# Shaping a minibinder against a flagellar FlaF family protein

The target is a flagellar FlaF family protein from Rhodospirillales.

Target sequence: MAEADFDNLSSLEKDAFGLSRAAVLLDQARENDDAAALTNALNHNLEIWVAIRTFVSKEDNAVPADVRDNLLKLGQYVAEVTFKSAEGLSASDIASLVNINLQISEGLLEGAAS

Starting binder sequence: SSNSEAIKKFLKRFIRYIKRNADNPEMRDAFIAMMELLEGLLERYTDDPEMRELYEEIEKLKDELEKRN

Co-folded model of the target and the binder:
């Protein structure tokens, strides 16, 4: 996968496509029962959510407080599931991460289409 | 079921977004790469008529983007 695929997108577009790509990779790793791919997808997804946390934590961002609080809670959940993976994850855990990512990605694309 | 609804909602937004930005060559490769990933995902949902319609729309849109410039 060429990492430059998203280089020309705005920050909002990069986050949205990054989240949806991460969701698909999580789903594929689970479907293929590929433990190494799942570990990589989980860590990659966590990196995205850490970047989101950093962005919404900045003093000068334009994100409404309730959206910021929700994103912080969701990112904490993502971190908890990712660290839990050492003990094994259920299909329900993976489905939740996919669902969260796609819902947030959809919302970001809505905002980008201003 | 909940994943299915999230997937549909995302796809409808994604398709609308690509159509709005289809003439931007800087975005073309990113759009095609994402559509190829989504086709793989959608192959598991073919018994849902709405998902089949979205899958067909993705294929058509990818073909259109591949033919441009």
């Amino acid at each position: 996968m060429a990492e430059a695929d998203f280089d020309n997108l705005s920050s909002l577009e990069k986050d949205a496509f990054g989240l949806s790509r991460a969701a698909v990779l999580l789903d594929q790793a689970r479907e293929n029962d590929d433990a190494a791919a799942l570990t990589n997808a989980l860590n990659h997804n966590l990196e995205i959510w850490v970047a989101i946390r950093t962005f919404v934590s900045k003093e000068d961002n334009a994100v409404p407080a309730d959206v910021r609080d929700n994103l912080l809670k969701l990112g904490q959940y993502v971190a908890e599931v990712t660290f839990k993976s050492a003990e094994g994850l259920s299909a329900s855990d993976i489905a939740s991460l996919v669902n969260i990512n796609l819902q947030i990605s959809e919302g970001l694309l809505e905002g980008a289409a201003s | 079921s909940s994943n299915s609804e999230a997937i549909k909602k995302f796809l409808k937004r994604f398709i609308r977004y690509i159509k709005r930005n289809a003439d931007n060559p800087e975005m073309r490769d990113a759009f095609i790469a994402m559509m190829e990933l989504l086709e793989g995902l959608l192959e598991r949902y073919t018994d849902d008529p709405e998902m089949r319609e979205l899958y067909e729309e993705i294929e058509k849109l990818k073909d259109e983007l591949e033919k441009r410039n």

All structures and effects on binding here are computed, judged from predicted interfaces and not measured.

## The two contact helices

What happens if the binder takes S2→Q/F14→M/A30→L/L37→M? S2 grazes the target's N99, F14 lies against its F17 and L109, A30 against F6 and L9, and L37 against M1, R21 and V24. The modelled interaction gets far weaker, so the starting design remains the parent, the one each mutant is built on and compared with. The mutant has no reliably predicted position on the target, leaving no contacts to say which change is responsible.

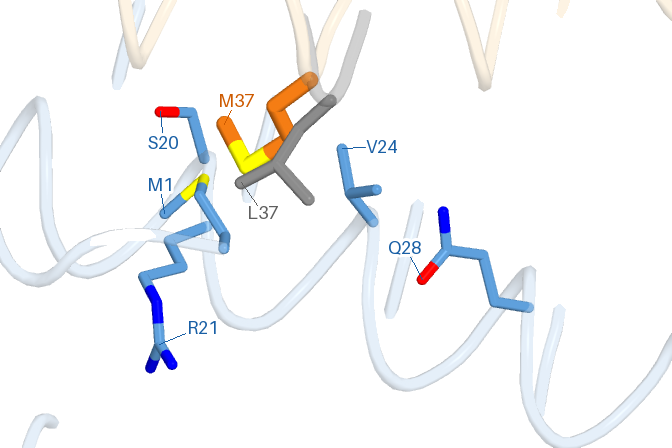
Binder L37→M near target M1, R21 and V24, with the old side chain gray, the new one orange and target residues blue. Throughout, dashed lines are the polar contacts of just the one model drawn; the discussion ignores those that don't recur across predictions.

What about L37→A/L41→V on the second helix? Together these leucines cover the target's V24, with L37 also reaching M1 and R21, and L41 reaching D27. The pair is expected to hurt badly and is dropped. No dependable complex emerges, plausibly because the shorter side chains bury too little surface around V24.

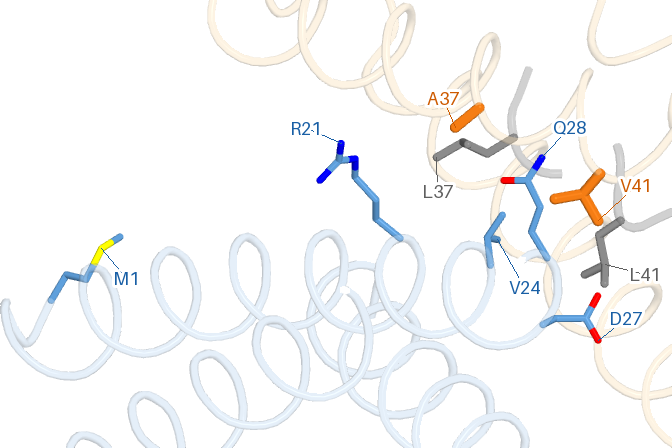
Binder L41→V and L37→A beside target R21, V24 and D27.

How does S2→T/R13→A fare? S2 only brushes the target's N99, while R13 rests on its L109 and forms salt bridges with E106 and E110. The modelled interaction becomes much stronger, and this mutant is the new parent. A13 still touches both glutamates, the binder's R16 takes over the bridge to E110, and T2 and N3 hydrogen-bond to target N99. A small residue may let the helix settle closer, although the threonine could share the credit.

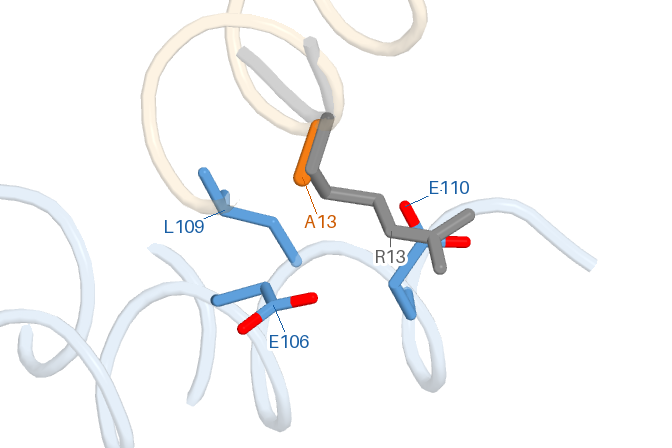
Binder R13→A facing target E106, L109 and E110.

Where does N3→L/R20→Y/A30→K/L37→W lead? N3 touches the target's A95 and hydrogen-bonds to N99, R20 bonds to the backbone of A113, A30 skims F17, and L37 meets R21 and V24. It leads to a far weaker modelled interaction, and the parent stays. The binder cannot be placed with confidence. Leucine cannot make the side-chain hydrogen bond of N3, and tryptophan may crowd position 37, but neither explanation is isolated.

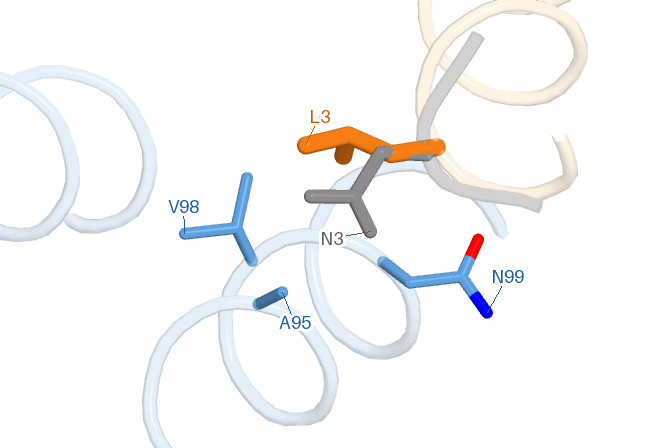
Binder N3→L near target A95, V98 and N99.

What should we expect from F10→L/F14→M/R20→M/L41→N? F10 sits among the target's S20, L102, S105 and L109, and F14 against F17 and L109. R20 bonds to the target backbone at A113, and L41 touches V24 and D27. These changes are expected to hurt severely and are set aside. Again the prediction settles on no clear arrangement, perhaps because removing both aromatic rings hollows out the hydrophobic center of the interface.

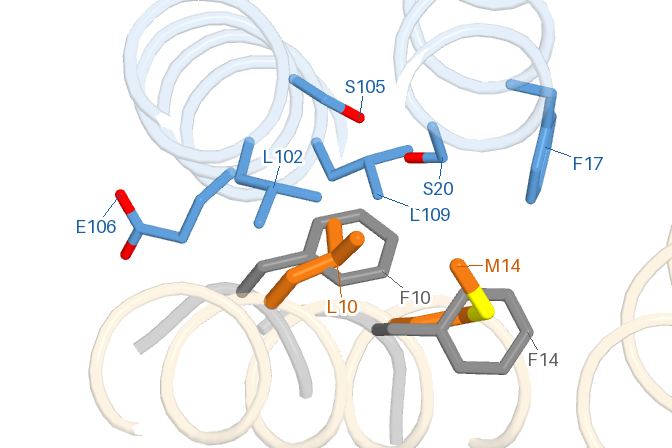
Binder F10→L and F14→M near target F17, L102 and L109.

And F10→Y/Y17→V? F10 occupies the site between the target's S20 and L102, while the binder's Y17 hydrogen-bonds to target E13 and touches F17, L109 and A112. The modelled interaction weakens sharply, so the parent holds. Y10 gains a hydrogen bond to target S20, but V17 loses the one to E13 along with its reach to F17 and A112. The binder's F14 also leaves target L109, and the new bond apparently cannot repay such losses.

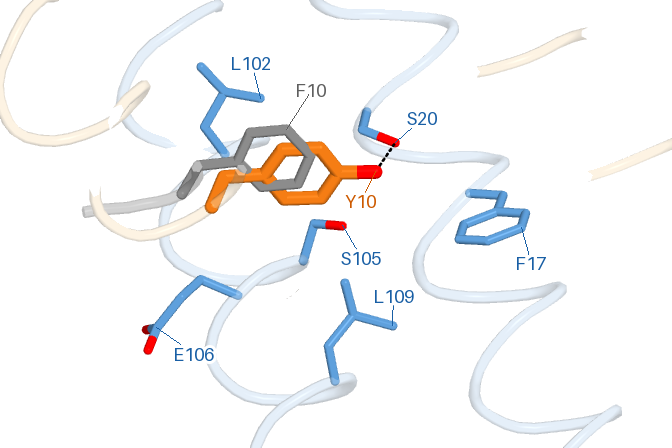
Binder F10→Y among target S20, L102, S105 and L109.

Does N3→H/A13→S help or hurt? N3 contacts the target's A95 and N99, and A13 lies against its E106 and E110. It is expected to hurt a great deal, and neither change is kept. Yet H3 retains the hydrogen bond to N99 and adds contact with V98, while S13 hydrogen-bonds to both glutamates. The contacts do not explain this result, a reminder that extra hydrogen bonds need not mean a better design.

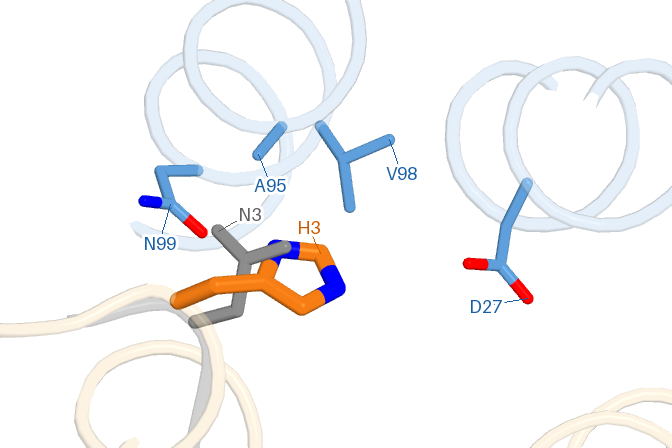
Binder N3→H beside target A95, V98 and N99.

## The second helix and its neighbors

What does M34→H/L41→F do? M34 lies against the target's S20 and R21, and L41 against V24 and D27. The modelled interaction gets stronger, and both changes pass into the parent. H34 hydrogen-bonds to S20 and touches F17 and R21, while F41 keeps the leucine's partners. The binder's E26 backbone also bonds to target N8, and its Y45 to target D27. Histidine plausibly suits a partly polar site and phenylalanine may cover V24 more fully, though their effects cannot be separated.

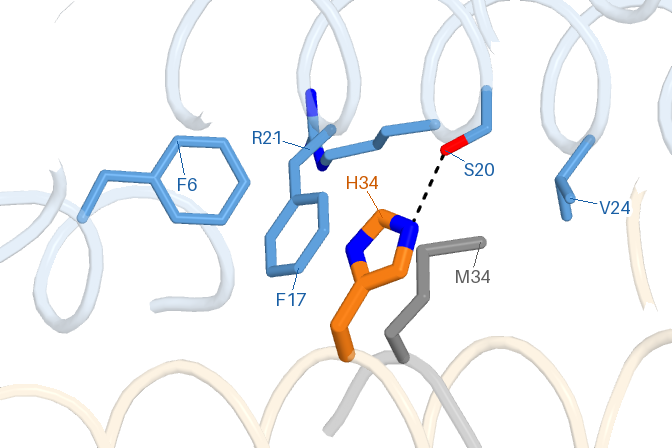
Binder M34→H near target F17, S20 and R21.

What comes of A6→T/M27→L/A30→V/R44→K? A6 touches the target's N99, M27 its E13, and A30 its D5 and L9, while R44 forms salt bridges with D27 and E31. This set is expected to help, and it becomes the parent. T6 extends to target L102 and Q103, L27 shifts to N8 and L9, and V30 meets D5 and F17. K44 keeps both bridges, despite lying near the target's positive R30. Slightly fuller side chains at 6 and 30 may fill spare room, outweighing lost contacts such as binder N3 with target A95.

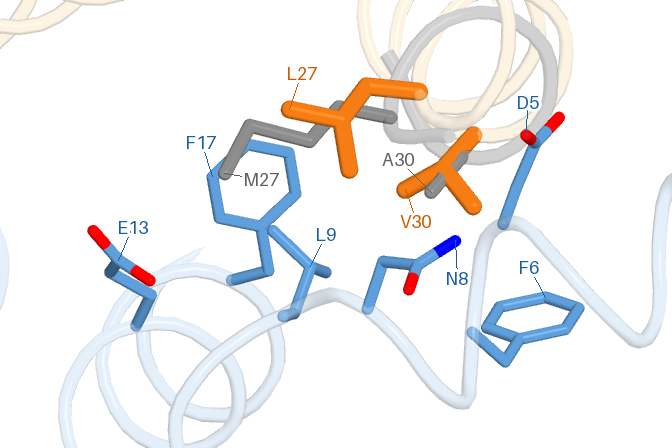
Binder A30→V and M27→L near target D5, N8, L9 and F17.

How about I7→Y/L38→N? Both sit at the margin of the interface, I7 just reaching the target's L102 and L38 just reaching V24. The modelled interaction is much weaker, and the mutant is discarded. Y7 makes fuller contact with L102 and N38 still grazes V24, but binder F14 loses target L109 and H34 loses its bond to target S20. The original residues may support the binder's own core, so that replacing them disturbs contacts elsewhere.

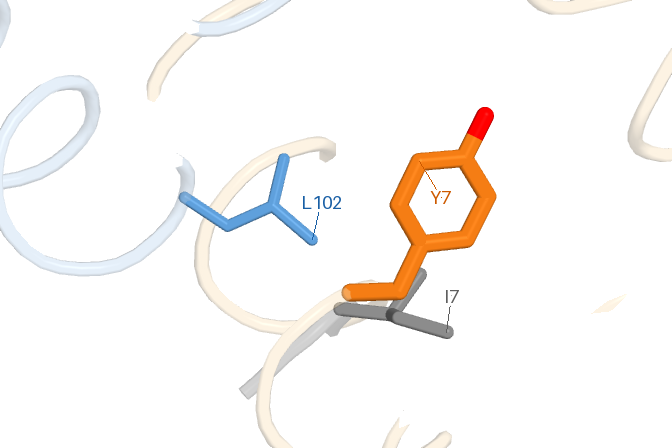
Binder I7→Y next to target L102.

What follows from A13→I/F14→L/R28→N/K44→A? A13 touches the target's E106 and E110, F14 its F17 and L109, and K44 pairs with D27 and E31, while R28 has no steady partner. A far weaker modelled interaction follows, leaving the parent in place. I13 and L14 keep the same neighbors, but A44 cannot form salt bridges, and the binder's E26 and L27 leave target N8. The lost charge pairs are a plausible cause, and a new one between binder K9 and target E106 does not rescue the mutant.

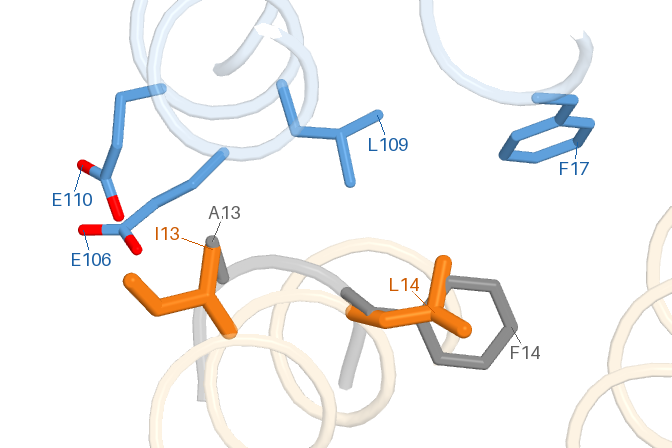
Binder A13→I and F14→L near target F17, E106, L109 and E110.

## The rim and the central aromatic patch

What is the effect of A22→I/D29→G? A22 lies in a loop without steady target contact, and D29 sits near the target's D5, a like charge. The modelled interaction is essentially unchanged, so the parent is retained. I22 finds no partner, and G29 only skims D5. Removing the like charge brings no evident gain, perhaps because water screens it at this edge.

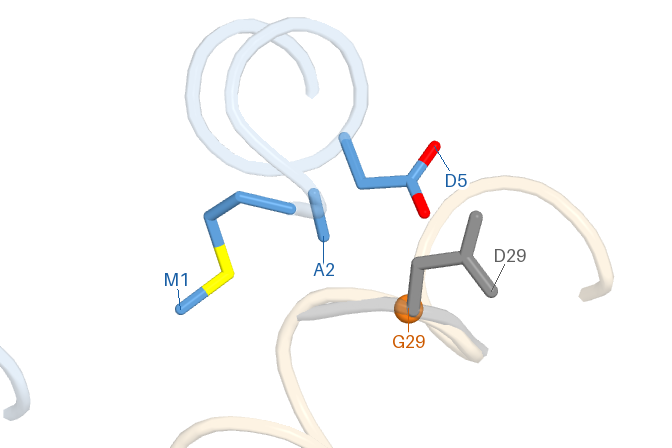
Binder D29→G near target M1, A2 and D5.

What would Y17→K/L37→F bring? The binder's Y17 hydrogen-bonds to target E13 and rests against F17 and L109, while L37 touches R21 and V24. The pair is expected to hurt greatly and goes no further. K17 forms a salt bridge with E13 but loses F17, and F37 adds contact with target L25. Tyrosine offers both a ring and a hydrogen bond, which lysine may be unable to match, though crowding by F37 could also contribute.

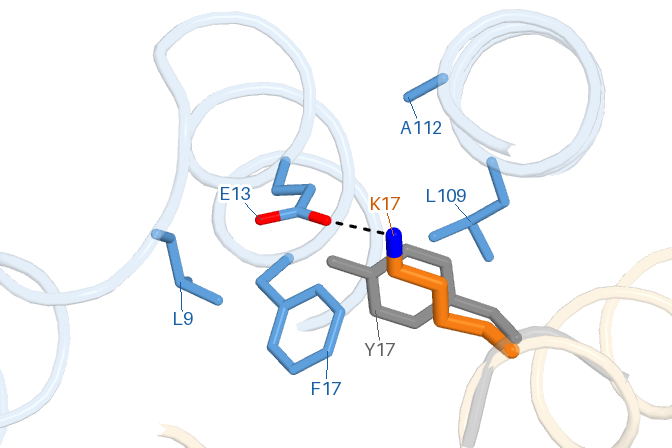
Binder Y17→K near target E13, F17 and L109.

Where do we land with F10→L/A13→K/E26→K/V30→W? F10 spans the target's S20, L102, S105, E106 and L109, and A13 touches E106 and E110. E26 meets target N8, and V30 meets D5 and F17. The modelled interaction gets far weaker, and the parent stands. L10 no longer reaches S20 or L109, K26 moves to D5, and W30 lies against F6 and F17. K13 bridges to E110 while the binder's R16 loses that bridge, so the added charge seems merely to swap partners as the central packing thins.

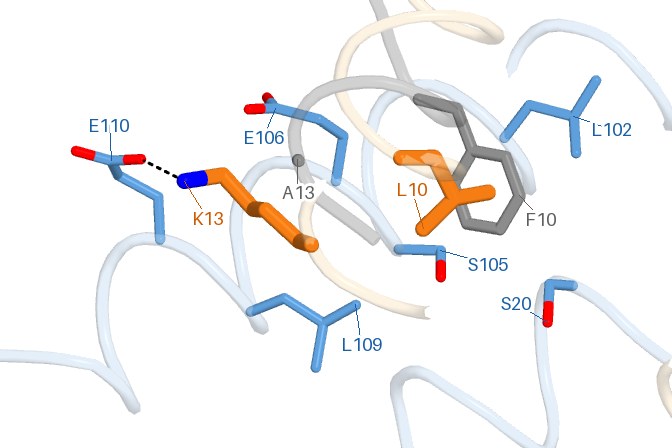
Binder F10→L and A13→K near target S20, L102, L109 and E110.

Is D29→G/A33→E a gain or a loss? D29 is the acid near the target's D5, and A33 has no lasting target contact. It is expected to be neither, and the parent carries on. Both new residues lack steady partners, and binder E26 loses its contact with target N8 at little apparent cost. These positions probably lie too far out to matter much.

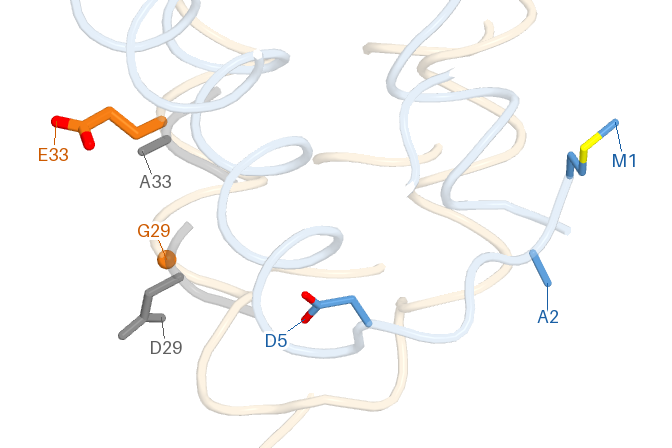
Binder D29→G beside target A2 and D5.

What about R16→W/Y17→P/P25→V/D29→S? R16 pairs with the target's E110, and Y17 engages its E13, F17 and L109. P25 has no steady partner, and D29 lies near target D5. The modelled interaction gets weaker, so none of these is adopted. W16 trades the salt bridge for contact with target A113, P17 keeps only F17, and V25 and S29 make no steady contact. The binder's R20 now pairs with target E13, but proline probably strains the helix as well as removing the tyrosine's contacts.

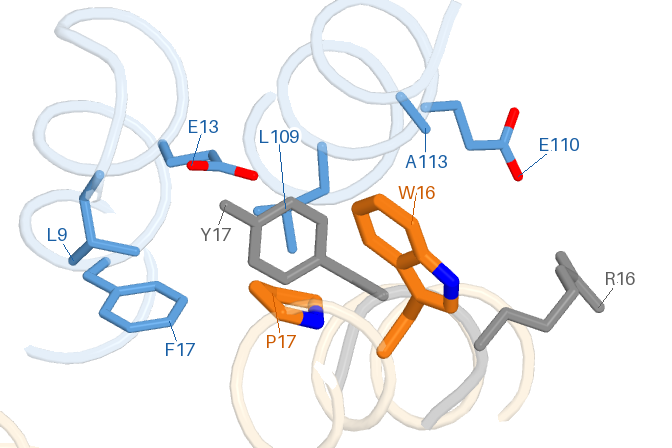
Binder Y17→P and R16→W near target E13, F17, E110 and A113.

## Across the binding face

How does the binder respond to A13→F/V30→H/L38→Q/F41→L? A13 faces the target's E106 and E110, V30 touches D5 and F17, L38 grazes V24, and F41 covers V24 and D27. The combination is expected to hurt heavily and is not kept. No trustworthy binding arrangement is predicted. Bulk at 13 and 30, or a polar residue at 38, could each disturb the fit, but the cause remains unresolved.

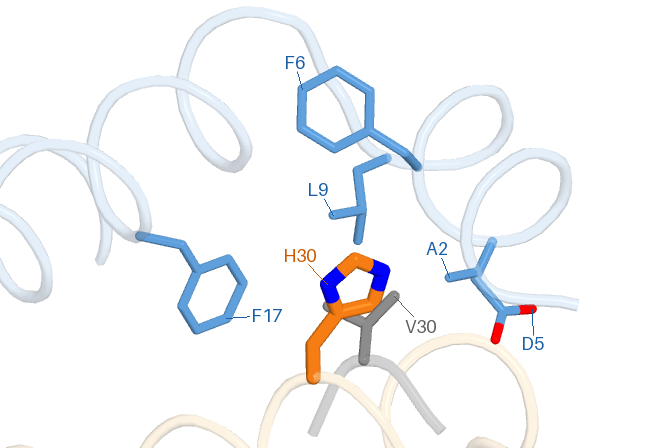
Binder V30→H near target D5, F6, L9 and F17.

What do A33→E/D63→K accomplish? Neither residue steadily touches the target, and D63 belongs to the binder's third helix. The modelled interaction stays about level, and so the parent remains. E33 and K63 also make no steady contact. The binder's E26 and L27 slip away from target N8, which suggests that these rim contacts contribute little.

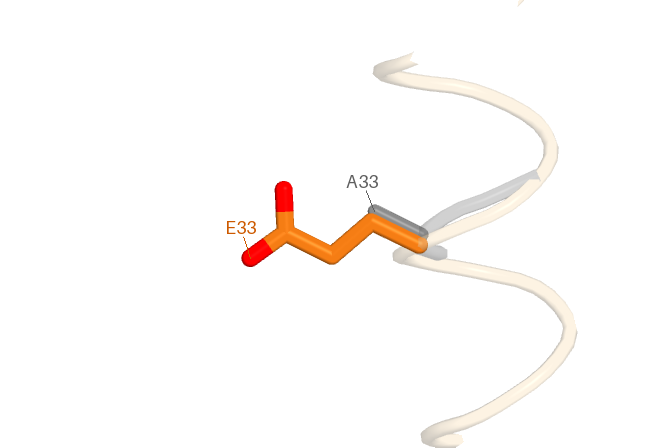
Binder A33→E, with no target residue close enough to be drawn.

And T2→Y/R20→I/L27→R/V30→I? In this parent T2 only brushes the target's N99 and R20 has no steady partner, while L27 touches N8 and L9, and V30 touches D5 and F17. The expected effect is close to neutral, so the mutant does not replace the parent. Y2 hydrogen-bonds to target D27 and R30, R27 forms a salt bridge with E13, I30 keeps F17, and I20 skims A113. Meanwhile the binder's A13 and R16 both lose target E110, so gains and losses may cancel.

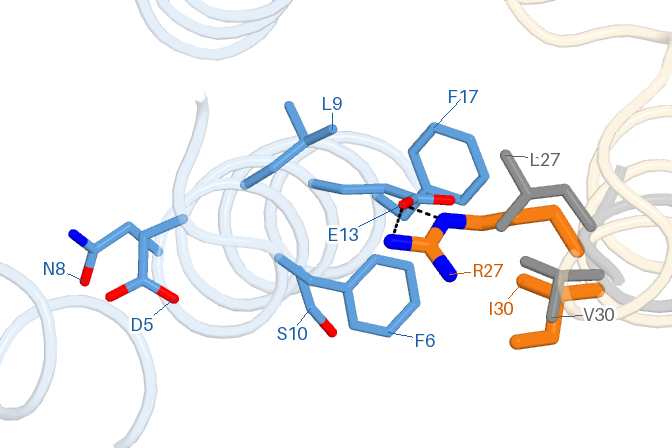
Binder V30→I and L27→R near target F6, L9, E13 and F17.

## What this target wants

The best design carries S2→T/A6→T/R13→A/M27→L/A30→V/M34→H/L41→F/R44→K. Its interface is confidently predicted, and its modelled interaction is far stronger than that of the starting binder.

Final binder sequence: STNSETIKKFLKAFIRYIKRNADNPELRDVFIAHMELLEGFLEKYTDDPEMRELYEEIEKLKDELEKRN

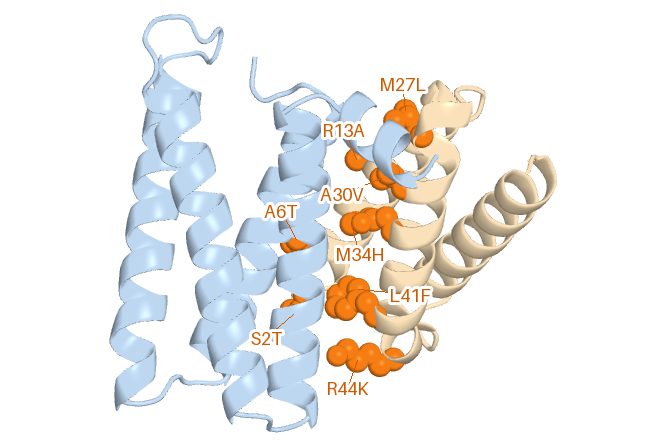
The whole final complex, with the target pale blue, the binder pale orange and side chains that differ from the start as orange spheres.

Since every mutant combines changes, these preferences are inferences. On the first helix, the predictions favor an aromatic center: binder F10 between target S20 and L102, F14 against target F17 and L109, and Y17 sharing that patch while hydrogen-bonding to target E13. Around it they favor threonine at 6, alanine at 13 facing the target's glutamates, and R16 to pair with target E110.

On the second helix, they favor valine or possibly isoleucine at 30, with F31 beside it against target F17, and histidine at 34 to bond with target S20. Binder L37 and F41 cover target V24, and a positive side chain at 44 pairs with target D27 and E31. Binder positions 22, 29, 33 and 63 appear tolerant but offer no predicted gain.

The predictions argue against replacing the aromatics at 10, 14 and 17, resizing L37, putting large side chains at 13 or 30, making 38 polar, or removing the charge at 44. They also disfavor giving up central packing for an extra hydrogen bond or salt bridge.